Target, a response regulatory domain-containing protein from Betaproteobacteria: MSSARATDPPPGTLNCFLVEDSPLIRENLIATLQEMLDLEVVGQAEDEAGALRWLHDEAVPCDIVIIDIFLKRGTGLSLLPKARLLQPEAKLVVLSNYATADMRRRCAELGADRVFDKSSELDELIAYCLDLASSRA

Starting design, a 74-residue minibinder: PPGLSIEEIIEGHRRFMEKYRDDLDRLFLRMKAFFLARARARGLTTPRAEFQTILDMFSAFSAVFAAALDRFLQ

Structure prediction before any mutation:
């Protein structure tokens, strides 16, 4: 049973889908994002297969999809083009502990709208989300 | 280090996590507890201040993670 209908966010709230393989990091990141932003995490996954299942079977339109490249099974690189196809209006954002120049370039080639480094750019991610909320309000 | 492909980095990351996942999870929890306790001791207990404390902890943990991964990939 999908709970998305019963928990639909109010107008002006960003809908976010999050892919992160660490439950500990995922839970704390969600809490941080929802405290700083008018944002609802409408789905979450810990690997490529789980993300594809959600995107095919349970998806609602997303404003932003946040993907870690480093997943326990599969990769965020291979997920990026699929997420672009299945969420054509969403901003695709990579959030990674290891955002080298080569990684950033490869993610952009695969359709990422932005790449943020977890160690130095969480404030930039939050600012990006605030700008996105303003433009979609 | 020069010469590593993105595929080699991804595979190296997978091996790194296989070896150190429990240690990294433990470190994350200890850092979170440390940052929150320090904030409380300094009177930084409003929701906005606690929020900033968590952001600072994420930044610190991620920096340690990246440095450890770099060393592992060498």
């Amino acid at each position: 049973m999908s709970s998305a209908r019963a928990t639909d966010p109010p107008p002006g709230t960003l809908n976010c889908f999050l892919v992160e393989d660490s439950p500990l990091i995922r839970e704390n990141l969600i809490a941080t994002l929802q405290e700083m932003l008018d944002l609802e995490v409408v789905g979450q996954a810990e690997d490529e297969a789980g993300a594809l299942r959600w995107l095919h079977d349970e998806a609602v339109p997303c404003d932003i999809v946040i993907i870690d490249i480093f997943l326990k099974r599969g990769t965020g690189l291979s997920l990026l083009p699929k997420a672009r196809l299945l969420q054509p209006e969403a901003k695709l954002v990579v959030l990674s502990n290891y955002a080298t120049a080569d990684m950033r370039r490869r993610c952009a080639e695969l359709g990422a709208d932005r790449v943020f480094d977890k160690s130095s750019e969480l404030d930039e991610l939050i600012a990006y989300c605030l700008d996105l909320a303003s433009s979609r309000a | 280090p020069p010469g590593l492909s993105i595929e080699e980095i991804i595979e190296g990351h997978r091996r790194f996590m296989e070896k150190y996942r429990d240690d990294l999870d433990r470190l994350f929890l200890r850092m979170k507890a440390f940052f929150l306790a320090r904030a409380r001791a300094r009177g930084l207990t409003t929701p906005r201040a606690e929020f900033q404390t968590i952001l600072d902890m994420f930044s610190a943990f991620s920096a340690v993670f990246a440095a450890a991964l770099d060393r592992f990939l060498q």

The site combines a largely nonpolar helical surface of the target (L24, I25, N28, L29, T32, M36), loops carrying F70, N97, Y98, K118 and S119, and a helical patch formed by D102, M103 and R106. Binder helix 1 runs from that patch past F70 to L24 and N28, and helix 2 returns from target M36 past S119 to Y98. All structures and outcomes here are computed predictions, and real binding may differ.

The first mutant, F28D, replaces a helix 1 phenylalanine that rests against target L24, I25 and N28. It is expected to be a much weaker binder than the starting design, and no reliable bound arrangement emerges. Aspartate probably both removes nonpolar contact and forces a charge against greasy side chains.

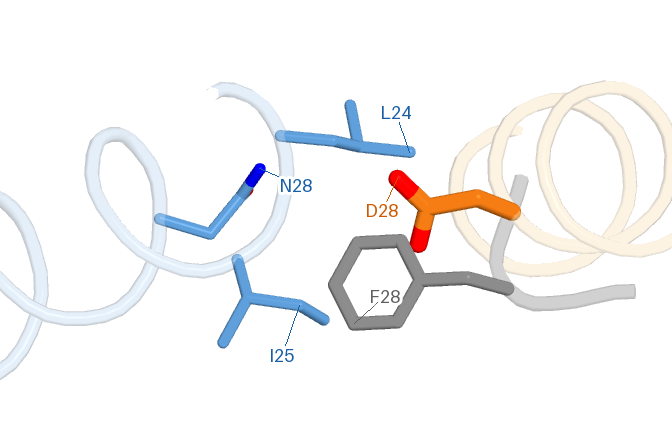
F28D overlaid on the earlier pose, with the old side chain in gray, the new one in orange and target L24, I25 and N28 in blue. Throughout, dashed lines are the polar contacts of just the one model drawn; the text goes by what most predictions agree on, which may be fewer bonds.

F34E changes a helix 1 phenylalanine that has no consistent contact with the target. This mutant is expected to be a much stronger binder and becomes the working design. E34 makes no steady contact either. Elsewhere, binder S62 takes over from S59 in hydrogen bonding to the target S119 backbone, and binder F61 leaves target I25. These shifts do not explain the gain, though a charged residue may suit this position outside the interface better than a nonpolar ring.

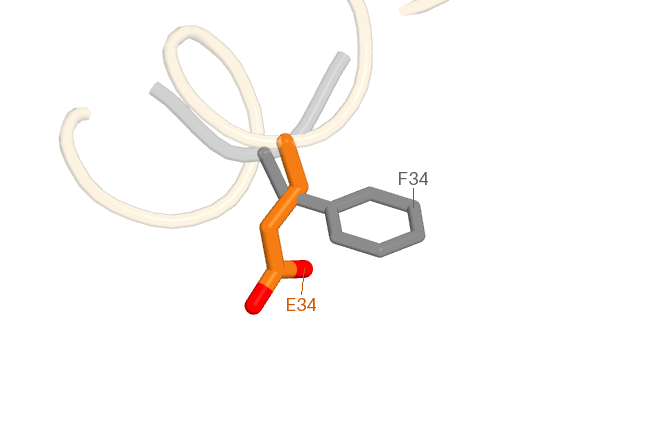
F34E, with no target residue near enough to be drawn.

F28V puts valine in place of the helix 1 ring covering target L24, I25 and N28. A much weaker binder than the working design is expected. Valine only grazes L24 and the binder shifts: its D25 and L29 leave target L24, its K32 trades a hydrogen bond to N28 for contact with L24, and its P47 meets target A31 and T32. Together with F28D, this suggests that the position needs bulk as well as nonpolar character.

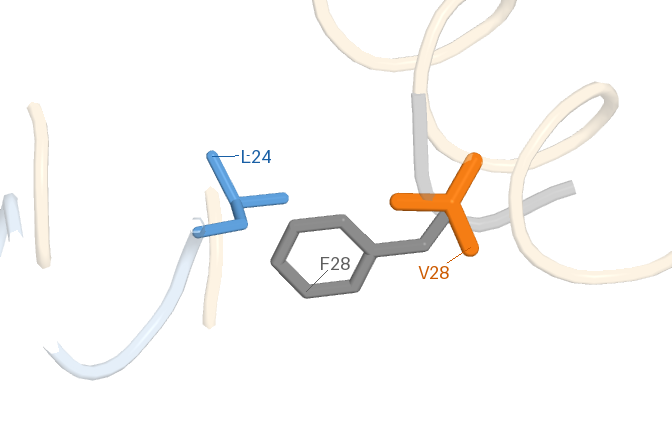
F28V beside target L24, with the old binder overlaid on the new pose.

In I10F, the substitution falls on a helix 1 isoleucine nestled among target I69, F70, T75 and L77. The result is expected to be a much weaker binder, and it cannot be placed on the target with confidence. The rigid ring is probably too large for the space between these residues, and I10 stays.

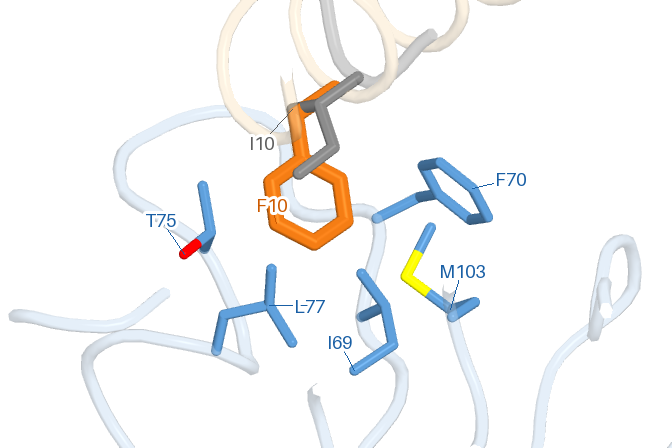
I10F overlaid on the earlier pose, with target I69, F70, T75, L77 and M103.

F51A removes a helix 2 ring that lies against target A31, T32, E35 and M36. The mutant is expected to be a stronger binder, making F34E/F51A the working design. Alanine still touches T32, E35 and M36, and the backbone of binder R48 gains a hydrogen bond to E35, while binder I10 loses target I69. A large, wholly nonpolar ring may sit poorly beside the polar T32 and E35.

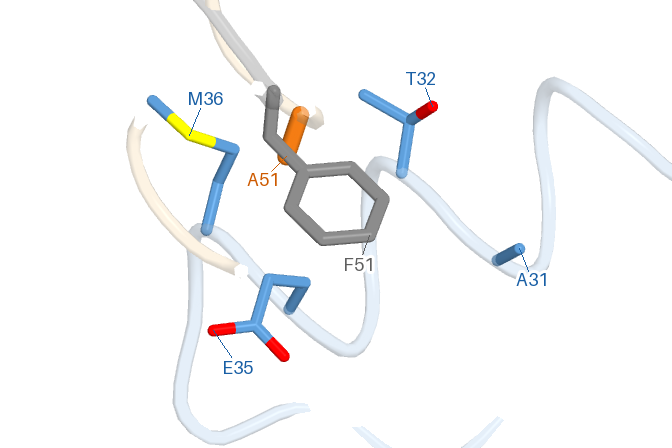
F51A with target A31, T32, E35 and M36.

D70E lengthens a helix 2 aspartate that touches and hydrogen bonds to target Y98. Predicted binding is about the same, so D70 is retained. Glutamate preserves both interactions, suggesting that either acid can reach the tyrosine. Binder I10 also picks up target L77, and binder R14 bonds to the target K72 backbone, without evident benefit.

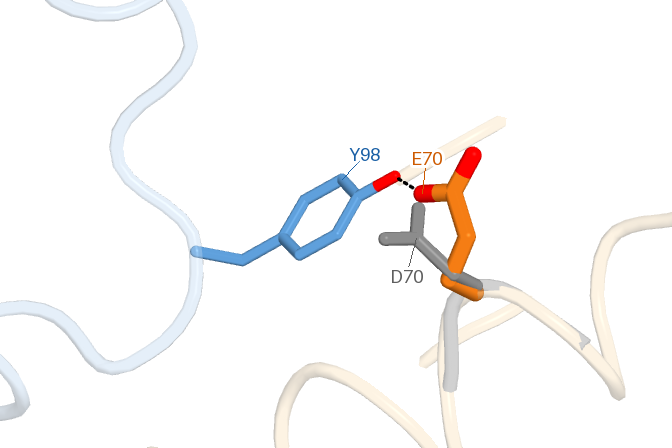
D70E next to target Y98.

A51H introduces histidine where the helix 2 alanine meets target T32, E35 and M36. It is expected to be neither a stronger nor a weaker binder, and alanine stays. Histidine keeps those contacts, reaches A31 and hydrogen bonds to T32. Size alone therefore seems not to be the drawback of phenylalanine, since a ring with polar groups is accommodated.

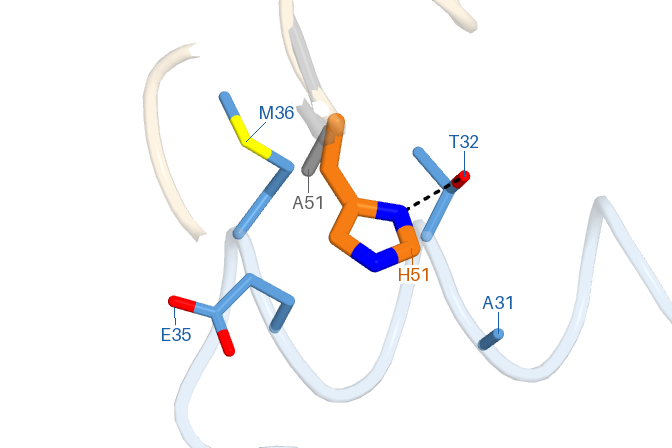
A51H among target A31, T32, E35 and M36.

The helix 1 histidine replaced in H13Y leans on target F70. A binder of similar strength is expected, and the substitution is not carried forward. Tyrosine holds on to F70 and adds a hydrogen bond to target D21. Binder R14 bonds to the target G74 backbone, but binder E7 loses its salt bridge with target R106, so gains and losses may cancel.

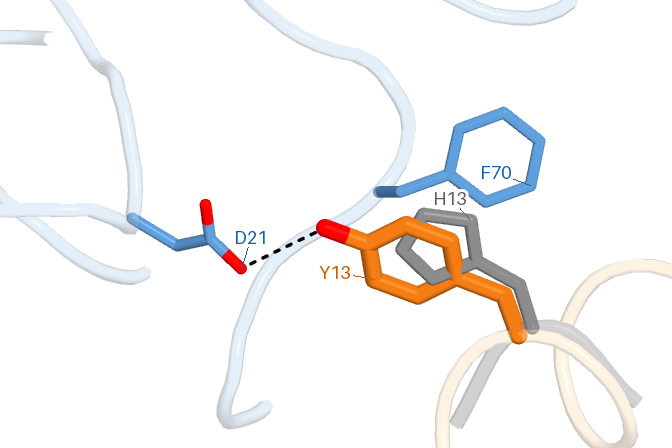
H13Y with target D21 and F70.

P47R exchanges a helix 2 proline touching target E35 for arginine. Expected binding is essentially unchanged, and proline remains. Arginine forms a salt bridge with E35, while the hydrogen bond from the binder R48 backbone to that glutamate disappears. One polar interaction appears simply to replace another.

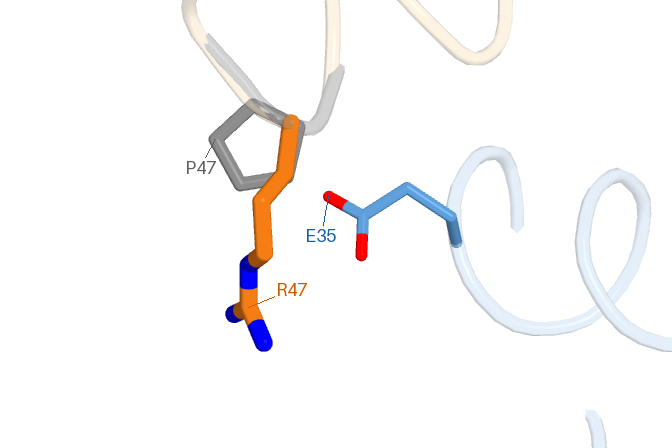
P47R beside target E35.

I10T places a smaller, polar residue at the helix 1 position that now contacts target F70 and T75. This mutant is expected to be a comparable binder and is not adopted. Threonine only brushes F70, binder I6 loses target D102, and the salt bridge from binder E7 to target R106 breaks. Set beside I10F, this suggests that the position tolerates lost contact far more readily than added bulk.

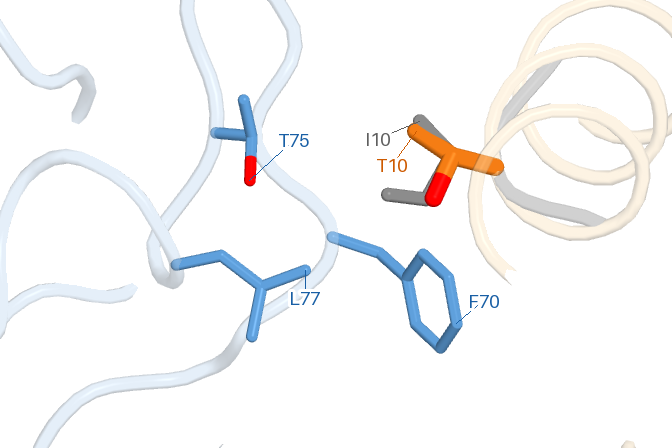
I10T with target F70, T75 and L77.

F65E swaps a helix 2 ring resting on target N97 for an acid. Little change in binding is predicted, so F65 stays. Glutamate hydrogen bonds to N97, and binder I10 gains target I69 and L77, but binder S62 loses its bonds to N97 and the target S119 backbone. E65 may be competing with S62 for the same partner.

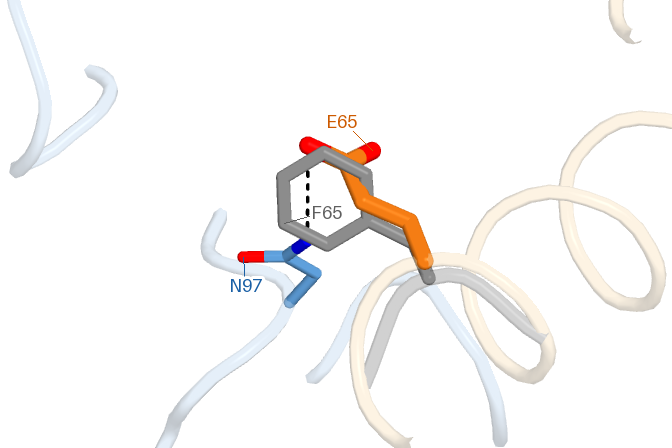
F65E next to target N97.

K32R alters the helix 1 lysine that lies along target N28 and hydrogen bonds to it. The mutant is expected to be about as strong a binder as the working design, which keeps lysine. Arginine retains the hydrogen bond without the close packing, so either donor seems adequate.

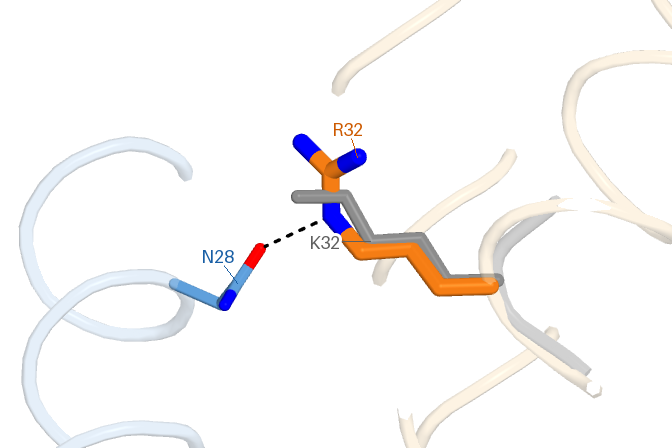
K32R beside target N28.

In S62D, aspartate replaces a helix 2 serine that touches target K118 and S119 and hydrogen bonds to N97 and the S119 backbone. Predicted strength holds level, and serine is kept. Aspartate loses the backbone bond but maintains the other contacts and fits more closely against N97, which may compensate.

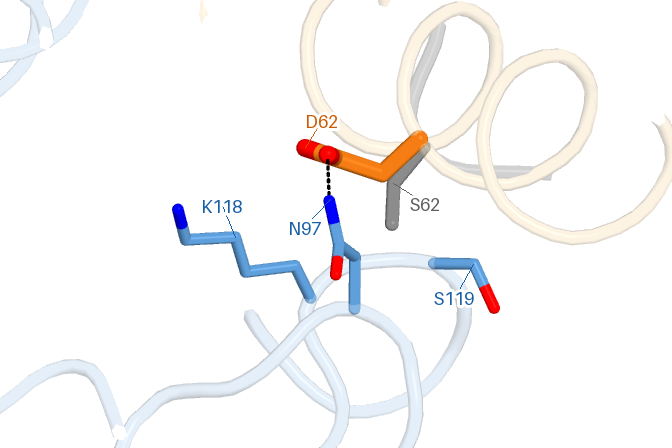
S62D with target N97, K118 and S119.

F65Y adds a hydroxyl to the helix 2 ring that contacts target N97. An equivalent binder is expected, leaving the working design unchanged. Tyrosine rests on N97 with no new hydrogen bond. As glutamate is also tolerated, this position appears to demand little of its side chain.

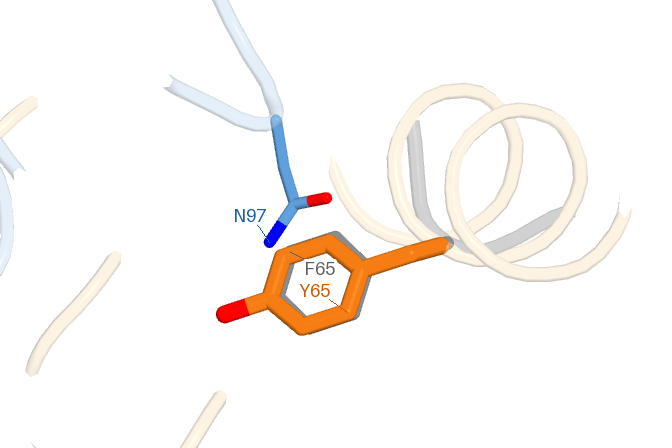
F65Y next to target N97.

I6R replaces an isoleucine early in helix 1 that sits against target D102, M103 and R106. It is expected to be a much weaker binder, with no dependable placement on the target, and is set aside. Although D102 offers an opposite charge, arginine probably gives up a compact nonpolar fit against M103 and may be repelled by R106.

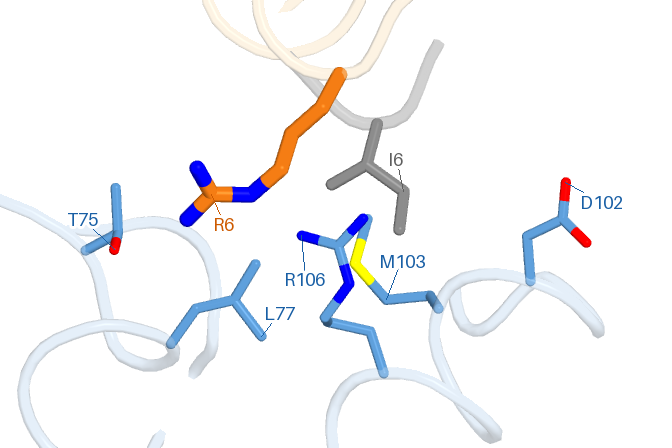
I6R overlaid on the earlier pose, with target T75, L77, D102, M103 and R106.

L29I moves the branch point of a helix 1 side chain that touches target L24. No appreciable change in binding is expected, and leucine stays. Isoleucine makes the same contact, which apparently does not depend on the exact shape of the nonpolar group.

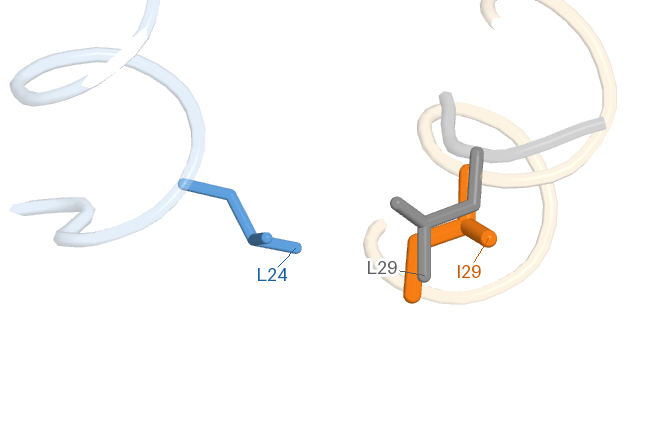
L29I beside target L24.

P47E puts an acid in place of the helix 2 proline adjoining target E35. The mutant is expected to be a similarly strong binder and is not retained. Glutamate still touches E35, bringing like charges close together. Since neither charge at position 47 alters the outcome, solvent may screen the interaction.

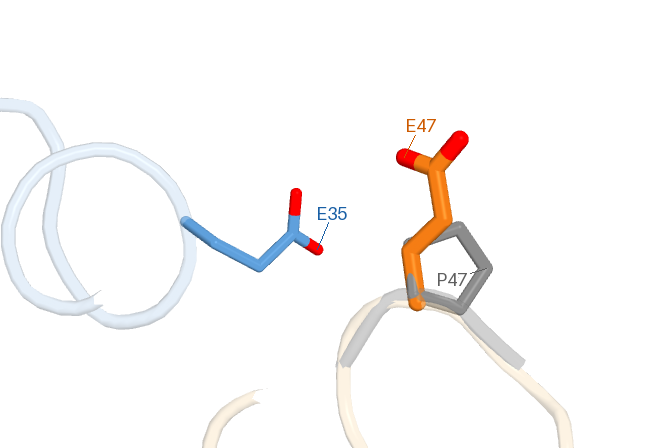
P47E beside target E35.

The best design overall is F34E/F51A, which is expected to be a much stronger binder than the start and has a confidently predicted interface: PPGLSIEEIIEGHRRFMEKYRDDLDRLFLRMKAEFLARARARGLTTPRAEAQTILDMFSAFSAVFAAALDRFLQ

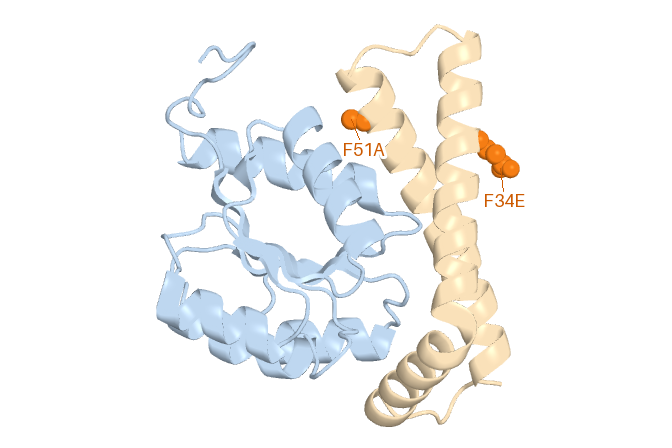
The whole final complex, with the target in pale blue, the binder in pale orange and the F34E/F51A side chains as orange spheres.

The predictions favor a binder anchored by nonpolar side chains on helix 1: a large ring at position 28 over target L24, I25 and N28, isoleucine at 6 against target M103, and a modestly sized residue at 10 beside target F70. On helix 2, they favor alanine or histidine over phenylalanine at 51, facing target T32, E35 and M36. Binder L55, F58, L69 and L73 supply further nonpolar contact, though their individual importance is untested. Outside the interface, glutamate is strongly preferred to phenylalanine at 34.

Hydrogen bonds from binder positions 32, 62 and 70 to target N28, N97 and Y98, respectively, can each be made by more than one polar side chain, and positions 13, 29, 47 and 65 accept the alternatives tried without predicted gain. The changes to avoid are a small or acidic residue at 28, a bulky ring at 10 and arginine at 6.